Substitutions in a minibinder against a DUF4351 domain

The target is a DUF4351 domain-containing protein from a Chloroflexota bacterium.

Target sequence: MTVLRESPWYREILEEGLQQGLQQGLQQGLQQGLQQGLQQGLQQGLRQGVVRLLQERFGTANGQMEAIGRDLEAIRDPDLLQDLLVEAARTESLDAFLDRLRSLA

Starting binder sequence: STKQIKKVLKKNVKVLEDLAEESDLSDDIVDAIKSALKKAKKVLKDNPTEEELQKAAPKVVDGIVIVVSARYGNDAAAKKLLKVLKSSQ

A model of the two together, with the target as the first chain:
Amino acid sequence: MTVLRESPWYREILEEGLQQGLQQGLQQGLQQGLQQGLQQGLQQGLRQGVVRLLQERFGTANGQMEAIGRDLEAIRDPDLLQDLLVEAARTESLDAFLDRLRSLA
Amino acid sequence: STKQIKKVLKKNVKVLEDLAEESDLSDDIVDAIKSALKKAKKVLKDNPTEEELQKAAPKVVDGIVIVVSARYGNDAAAKKLLKVLKSSQ
């Protein structure tokens, strides 16, 4: 048993099993991503756009951006996320945007 | 759904157009924004597949971020984002 674990053949079998498991996980993740990715991609793209716009306009601290990101994850409606994107591009103040975001939570 | 992605893309095309008109942008940025808008509008008119919409939509959002970055005086960030946009197609 101990000698078998150190043999080149045991190592090759273990590596083959690991490669097959990784390949299957990637294929399953890709299939789930294709089925859900169009909707989730739209939602995530809009959320990332909001965060990027606020960073560019206000230069906000990491902790505040993390909180904004968590609040955005609670909003799944792409129409609402689209409205928030426009507001992030145009708002006169970060505080005004945050009041709006909290009112939606 | 294709319908909702299409609706969002149409709205973001309009947002990008308006922001670009309101902003004093360098020629390089103007050209890239016009190219992104032209491609997105073509996708919207040609009975688009979901894949075509998903490919076009992020580029319009990127354009909005580029314009906003340039508008608020972050030209270096705007040009860096522009290079990323051009290299992605």

All structures and effects described here are computed, not measured, and each effect is judged at the predicted interface.

What does Val8→Ile/Tyr72→Ser/Asn74→Arg do to the starting binder? The predicted effect is positive, and this variant becomes the parent sequence. In the binder's first helix, the longer Ile8 keeps valine's contacts with the target's Leu42, Leu46 and Gln82 and also reaches Pro78. Ser72 gives up tyrosine's hydrogen bond to the target's Arg57, while Arg74, in a loop, forms a new salt bridge with the target's Glu56. Fuller nonpolar packing and the charge pair may both help, but the pose also shifts, and no single substitution can take the credit.

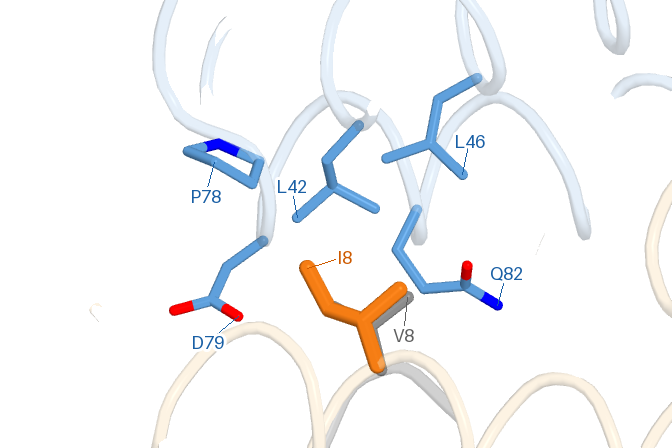
Val8→Ile beside the target's Leu42, Leu46, Pro78 and Gln82, with the old side chain gray, the new one orange and target residues blue. Dashes in these pictures mark polar contacts in a single prediction; only those that persist from model to model count as bonds in the text.

How does Lys7→Arg/Val61→Ile/Lys80→Thr compare with the new parent sequence? The predicted effect is neutral, so the parent stays. Arg7 preserves lysine's salt bridge to the target's Asp79, and position 80 makes no lasting contact either way. In the third helix, Val61 only grazed the target's Gly45 and Gly49, whereas Ile61 rests against its Leu46. The binder's Gln4 also gains a hydrogen bond to Asp79, yet these additions bring no net benefit.

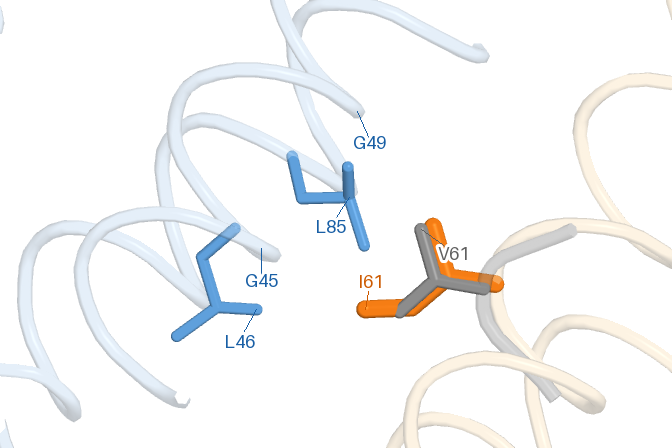
Val61→Ile with the target's Gly45, Leu46, Gly49 and Leu85.

What happens with Ile8→Glu/Leu53→Arg/Asp62→Ala? The predicted effect is strongly negative, and the binder can no longer be placed reliably. Glu8 brings a charge to a largely nonpolar patch, and Ala62 cannot keep aspartate's salt bridge to the target's Arg52. Either could be costly. The binder's Leu53 had no steady contact with the target, so any harm there may be indirect.

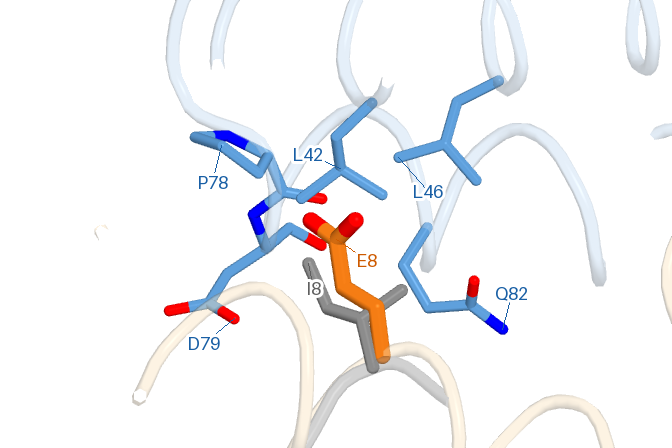
Ile8→Glu, overlaid on the parent's pose, near the target's Leu42, Leu46 and Pro78.

And with Lys7→Arg/Gln54→Ile/Ile64→Val? This trial has a large negative predicted effect. Arg7 again pairs with the target's Asp79, Ile54 adds the target's Leu42 to glutamine's contact with Leu38, and the smaller Val64 still meets the target's Leu53. The binder shifts, gaining contacts along its first helix while its Ser69 loses its packing against the target's Glu56. These contacts do not readily explain so large a drop.

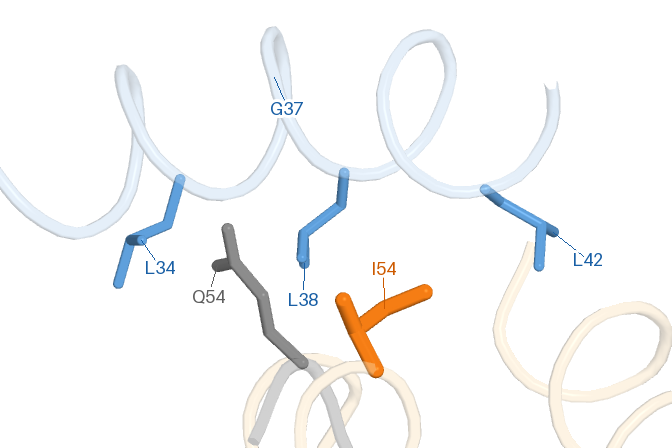
Gln54→Ile with the target's Leu34, Gly37, Leu38 and Leu42.

What follows from Asp62→Gln/Ser69→Ala/Arg74→Asn? The predicted effect is sharply negative, with no dependable model of the complex. Neutral Gln62 cannot form a salt bridge with the target's Arg52. Ala69 lacks the hydroxyl that bonded to the target's Glu56, and Asn74 lacks the charge that paired with it. The starting binder managed with Asn74, so that reversion is probably not the whole cause.

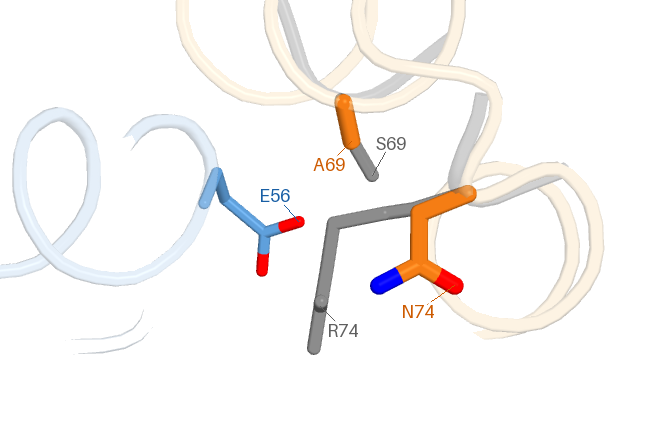
Arg74→Asn and Ser69→Ala, overlaid on the parent's pose, around the target's Glu56.

How does the binder fare with Leu19→Thr/Glu50→Arg/Val68→Tyr? The predicted effect is heavily negative, and its position becomes uncertain. Val68 sat against the target's Leu53, Arg57 and Ala89, where a tyrosine ring may not fit. Arg50 reverses the charge of a residue lying against the target's Leu38, and Thr19 replaces a leucine that only brushed the target's Ala89 and Arg90.

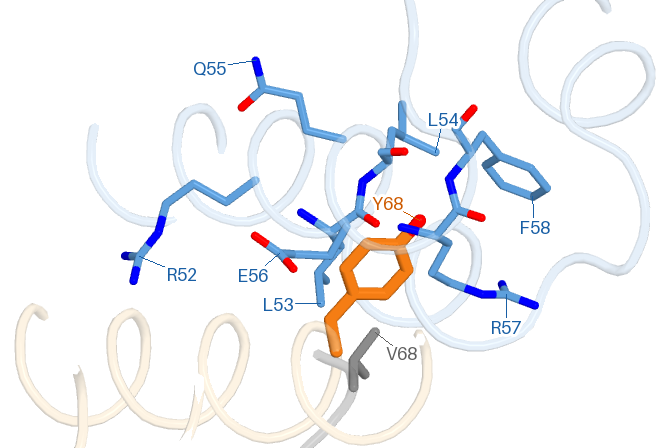
Val68→Tyr, overlaid on the parent's pose, near the target's Leu53, Glu56 and Arg57.

What comes of Asn12→Ser/Glu50→Ser/Val65→Leu? A strongly negative effect is predicted, and no binding arrangement can be trusted. Serine may be too short to keep Asn12's hydrogen bond to the target's Gln82, or Glu50's contact with its Leu38. Val65 nestled against the target's Arg52 and Leu53, and leucine, though also nonpolar, is longer and branches differently.

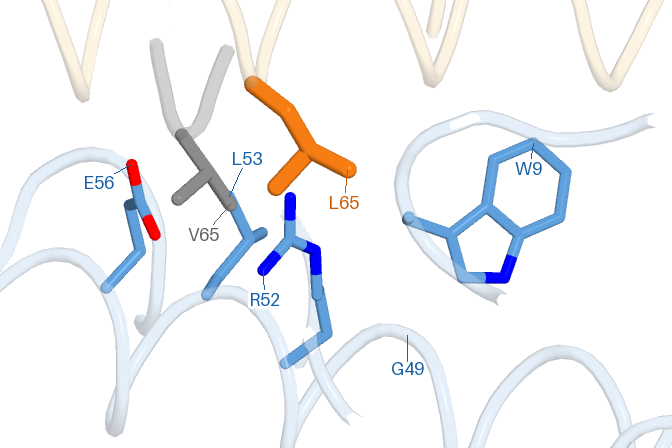
Val65→Leu with the target's Gly49, Arg52, Leu53 and Glu56.

What is the result of Ile8→Arg/Asp62→Asn/Val65→Trp? The predicted effect is negative by a wide margin, leaving the complex poorly defined. Arg8 puts a charge beside the target's Leu42 and Leu46, and Asn62 keeps aspartate's shape without the charge that attracted the target's Arg52. Trp65 probably needs far more room than valine occupied.

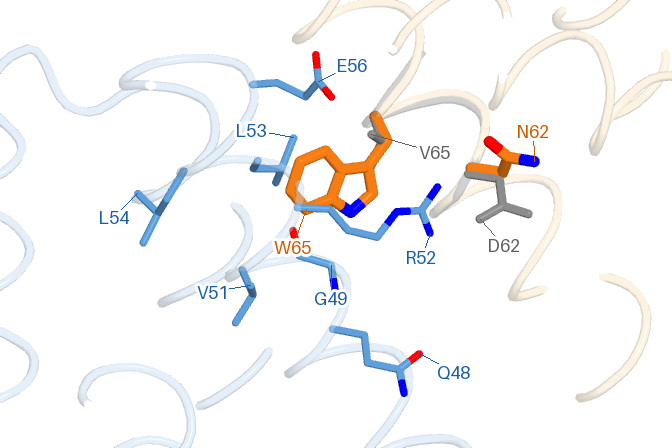
Val65→Trp and Asp62→Asn, overlaid on the parent's pose, near the target's Gly49, Arg52 and Leu53.

Where does Glu22→Asn/Glu50→Tyr/Arg74→Trp lead? It leads to a large negative predicted effect and an unreliable placement. The substitutions remove the charges behind the binder's salt bridges from Glu22 to the target's Arg90 and from Arg74 to its Glu56, a plausible cause. Tyr50 also sets a bulky ring where glutamate met the target's Leu38.

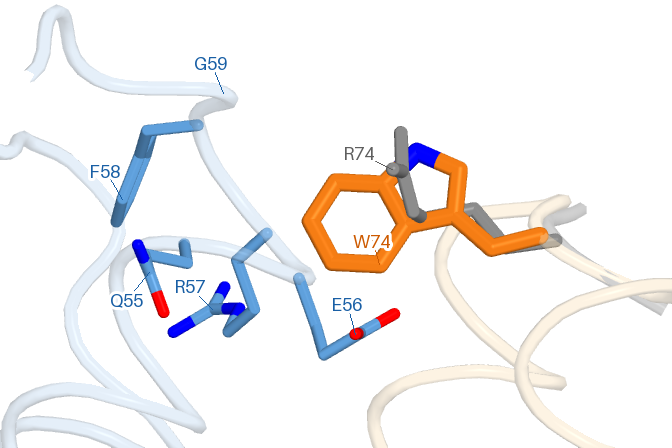
Arg74→Trp, overlaid on the parent's pose, near the target's Gln55, Glu56 and Arg57.

What does Glu21→Ala/Val61→Ile/Ala77→Ser do? The predicted effect is positive, and all three substitutions pass into the parent sequence. Position 21 has no steady target contact before or after, and Ile61 again reaches the target's Leu46. In the fourth helix, Ser77 forms a hydrogen bond with the target's Glu56, which alanine only skimmed, and the binder's Arg74 now bonds to that glutamate's backbone. Since Ile61 appeared earlier in a neutral trial, the serine is a plausible contributor, though it is not tested alone.

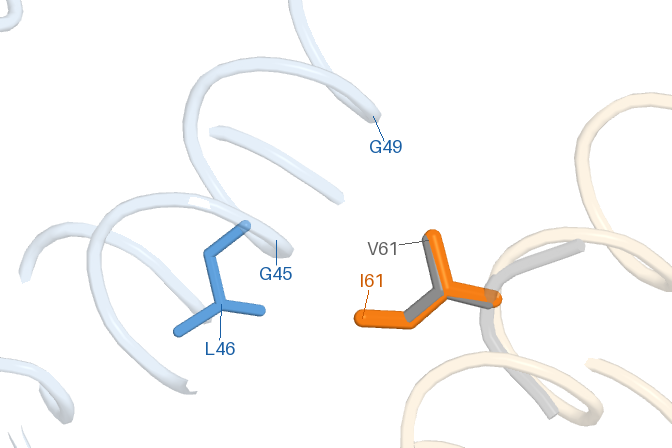
Val61→Ile with the target's Gly45, Leu46 and Gly49.

How does Asn12→Arg/Gln54→Glu/Val68→Ile compare with this parent sequence? The predicted effect is strongly negative, with no credible docked structure. Arginine is much longer than the asparagine that bonded to the target's Gln82, and Glu54 brings a charge next to its Leu38. Ile68 adds only one carbon but, like tyrosine earlier, may crowd the target's Leu53 and Arg57.

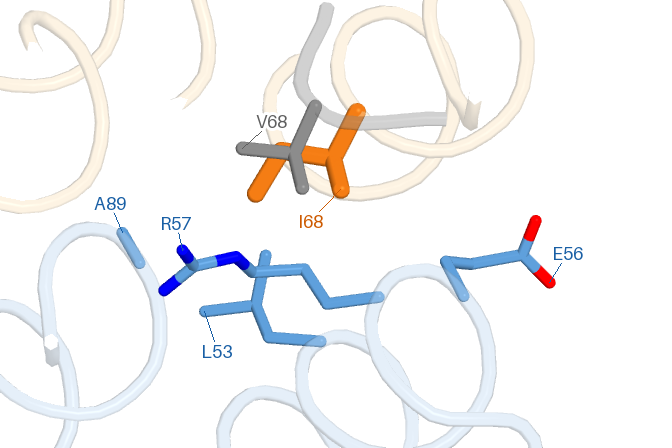
Val68→Ile, overlaid on the parent's pose, near the target's Leu53, Arg57 and Ala89.

What about Asn12→Ser/Glu22→Trp/Val65→Asp? Here the predicted effect is severely negative, and the binder's placement is in doubt. Ser12 may fall short of the target's Gln82, and Trp22 cannot form a salt bridge with its Arg90. Asp65 might pair with the target's Arg52, but it would also press a charge against the neighboring Leu53.

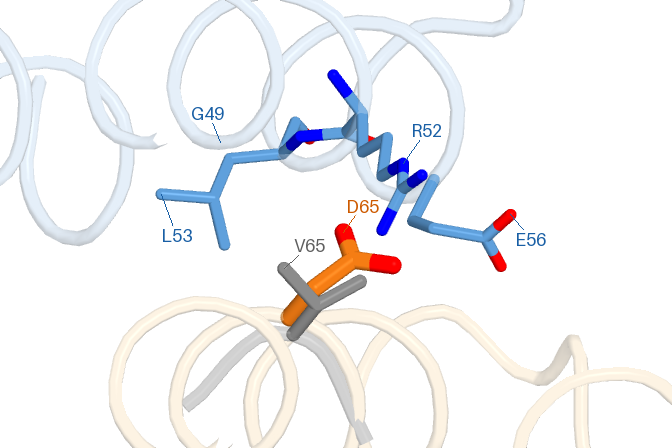
Val65→Asp, overlaid on the parent's pose, near the target's Arg52, Leu53 and Glu56.

What changes with Ile8→Met/Glu50→Met/Ser69→Tyr? The trial yields a large negative predicted effect and no well-defined complex. Methionine is nonpolar, which should suit the target's leucines near binder positions 8 and 50, but it is flexible and lacks isoleucine's compact shape. Tyr69 keeps a hydroxyl, though probably too far out to reproduce serine's bond to the target's Glu56.

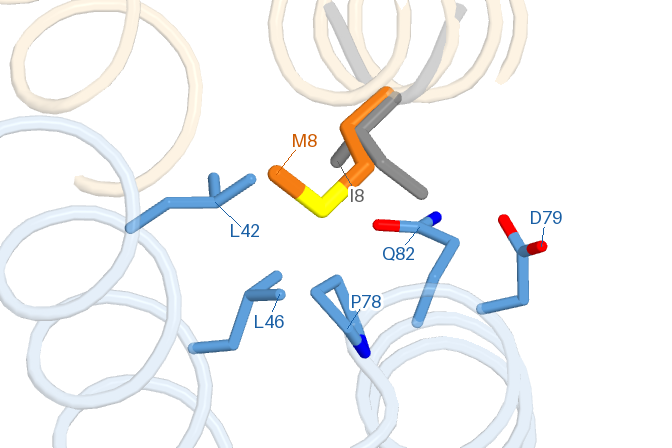
Ile8→Met, overlaid on the parent's pose, near the target's Leu42, Leu46 and Pro78.

How does Asn12→Tyr/Asp18→Lys/Arg74→Leu turn out? Its predicted effect is strongly negative, and the pose is unreliable. Tyr12 replaces the small amide that bonded to the target's Gln82. Lys18 puts a positive charge near the target's Arg90, which aspartate touched lightly, and the Leu74 side chain cannot hydrogen bond to the target's Glu56.

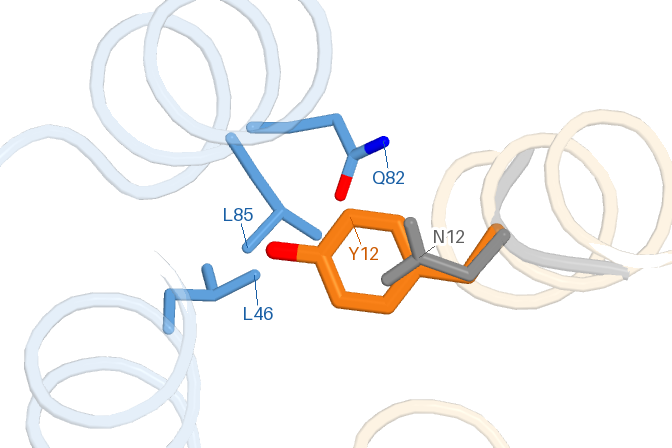
Asn12→Tyr, overlaid on the parent's pose, near the target's Leu46, Gln82 and Leu85.

What happens under Ile8→Glu/Lys11→Gln/Arg74→Lys? The predicted effect is large and negative. Glu8 keeps contact with the target's Leu42 but loses Leu46, Pro78 and Gln82, while Gln11 meets Gln82 as lysine did. Lys74 retains the positive charge, yet only grazes the target's Glu56 and loses the backbone hydrogen bond. This suggests that arginine's reach and bonding geometry matter beyond its charge, although Glu8 could account for much of the drop.

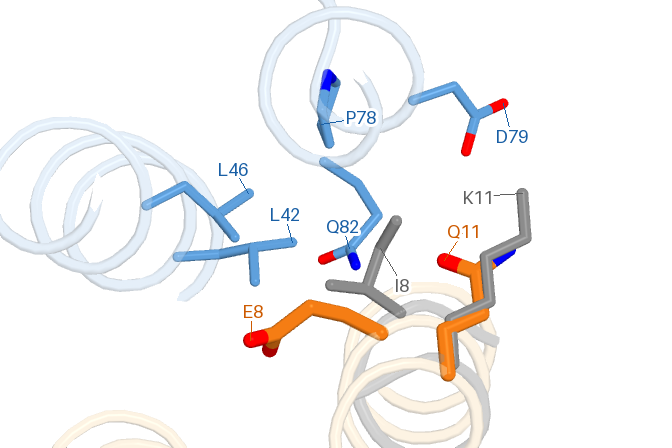
Ile8→Glu and Lys11→Gln with the target's Leu42, Leu46, Pro78 and Gln82.

What is the effect of Asn12→Ser/Leu19→Ile/Leu53→Val? It is predicted to be strongly negative, with the binder's position unresolved. Of the replaced binder residues, only Asn12 had a firm target contact, its hydrogen bond to Gln82. The other substitutions introduce beta-branched side chains, which suit helices less well than leucine and might disturb the binder's fold.

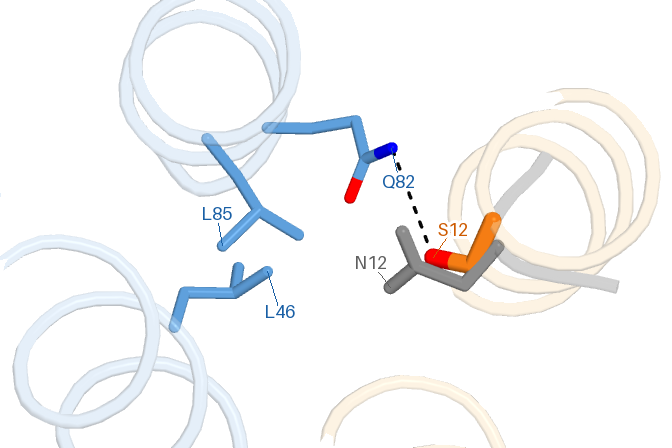
Asn12→Ser with the target's Leu46, Gln82 and Leu85.

The best design overall carries Val8→Ile/Glu21→Ala/Val61→Ile/Tyr72→Ser/Asn74→Arg/Ala77→Ser. It is predicted to improve on the starting binder, and its interface is modelled with confidence.

Final binder sequence: STKQIKKILKKNVKVLEDLAAESDLSDDIVDAIKSALKKAKKVLKDNPTEEELQKAAPKVIDGIVIVVSARSGRDASAKKLLKVLKSSQ

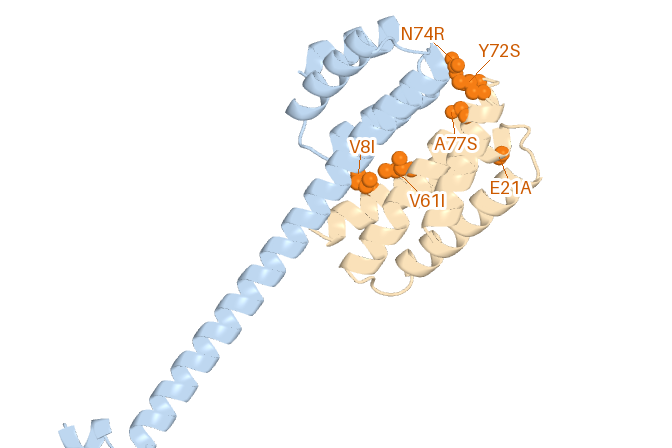
The final complex, with the target pale blue, the binder pale orange and side chains that differ from the start as orange spheres.

What does this target want from a binder? The predictions favor compact, branched nonpolar side chains along its leucines: binder Ile5 and Ile8 at Leu42, Ile8 and Ile61 at Leu46, and Ile64, Val65 and Val68 at Leu53. Around these they favor matched polar partners, with binder Lys7 or Arg7 for the target's Asp79, Asn12 for Gln82, Glu22 for Arg90 and Asp62 for Arg52. The target's Glu56 is best served by the small hydroxyls of Ser69 and Ser77 together with Arg74, and its Leu38 by Glu50 and Gln54.

The predictions disfavor charge or methionine at binder position 8, anything larger than valine at 65 or 68, charge at 65, and replacing Asn12, Glu22, Asp62, Ser69 or Arg74. Because every trial changes several residues together, these preferences are inferred from combinations.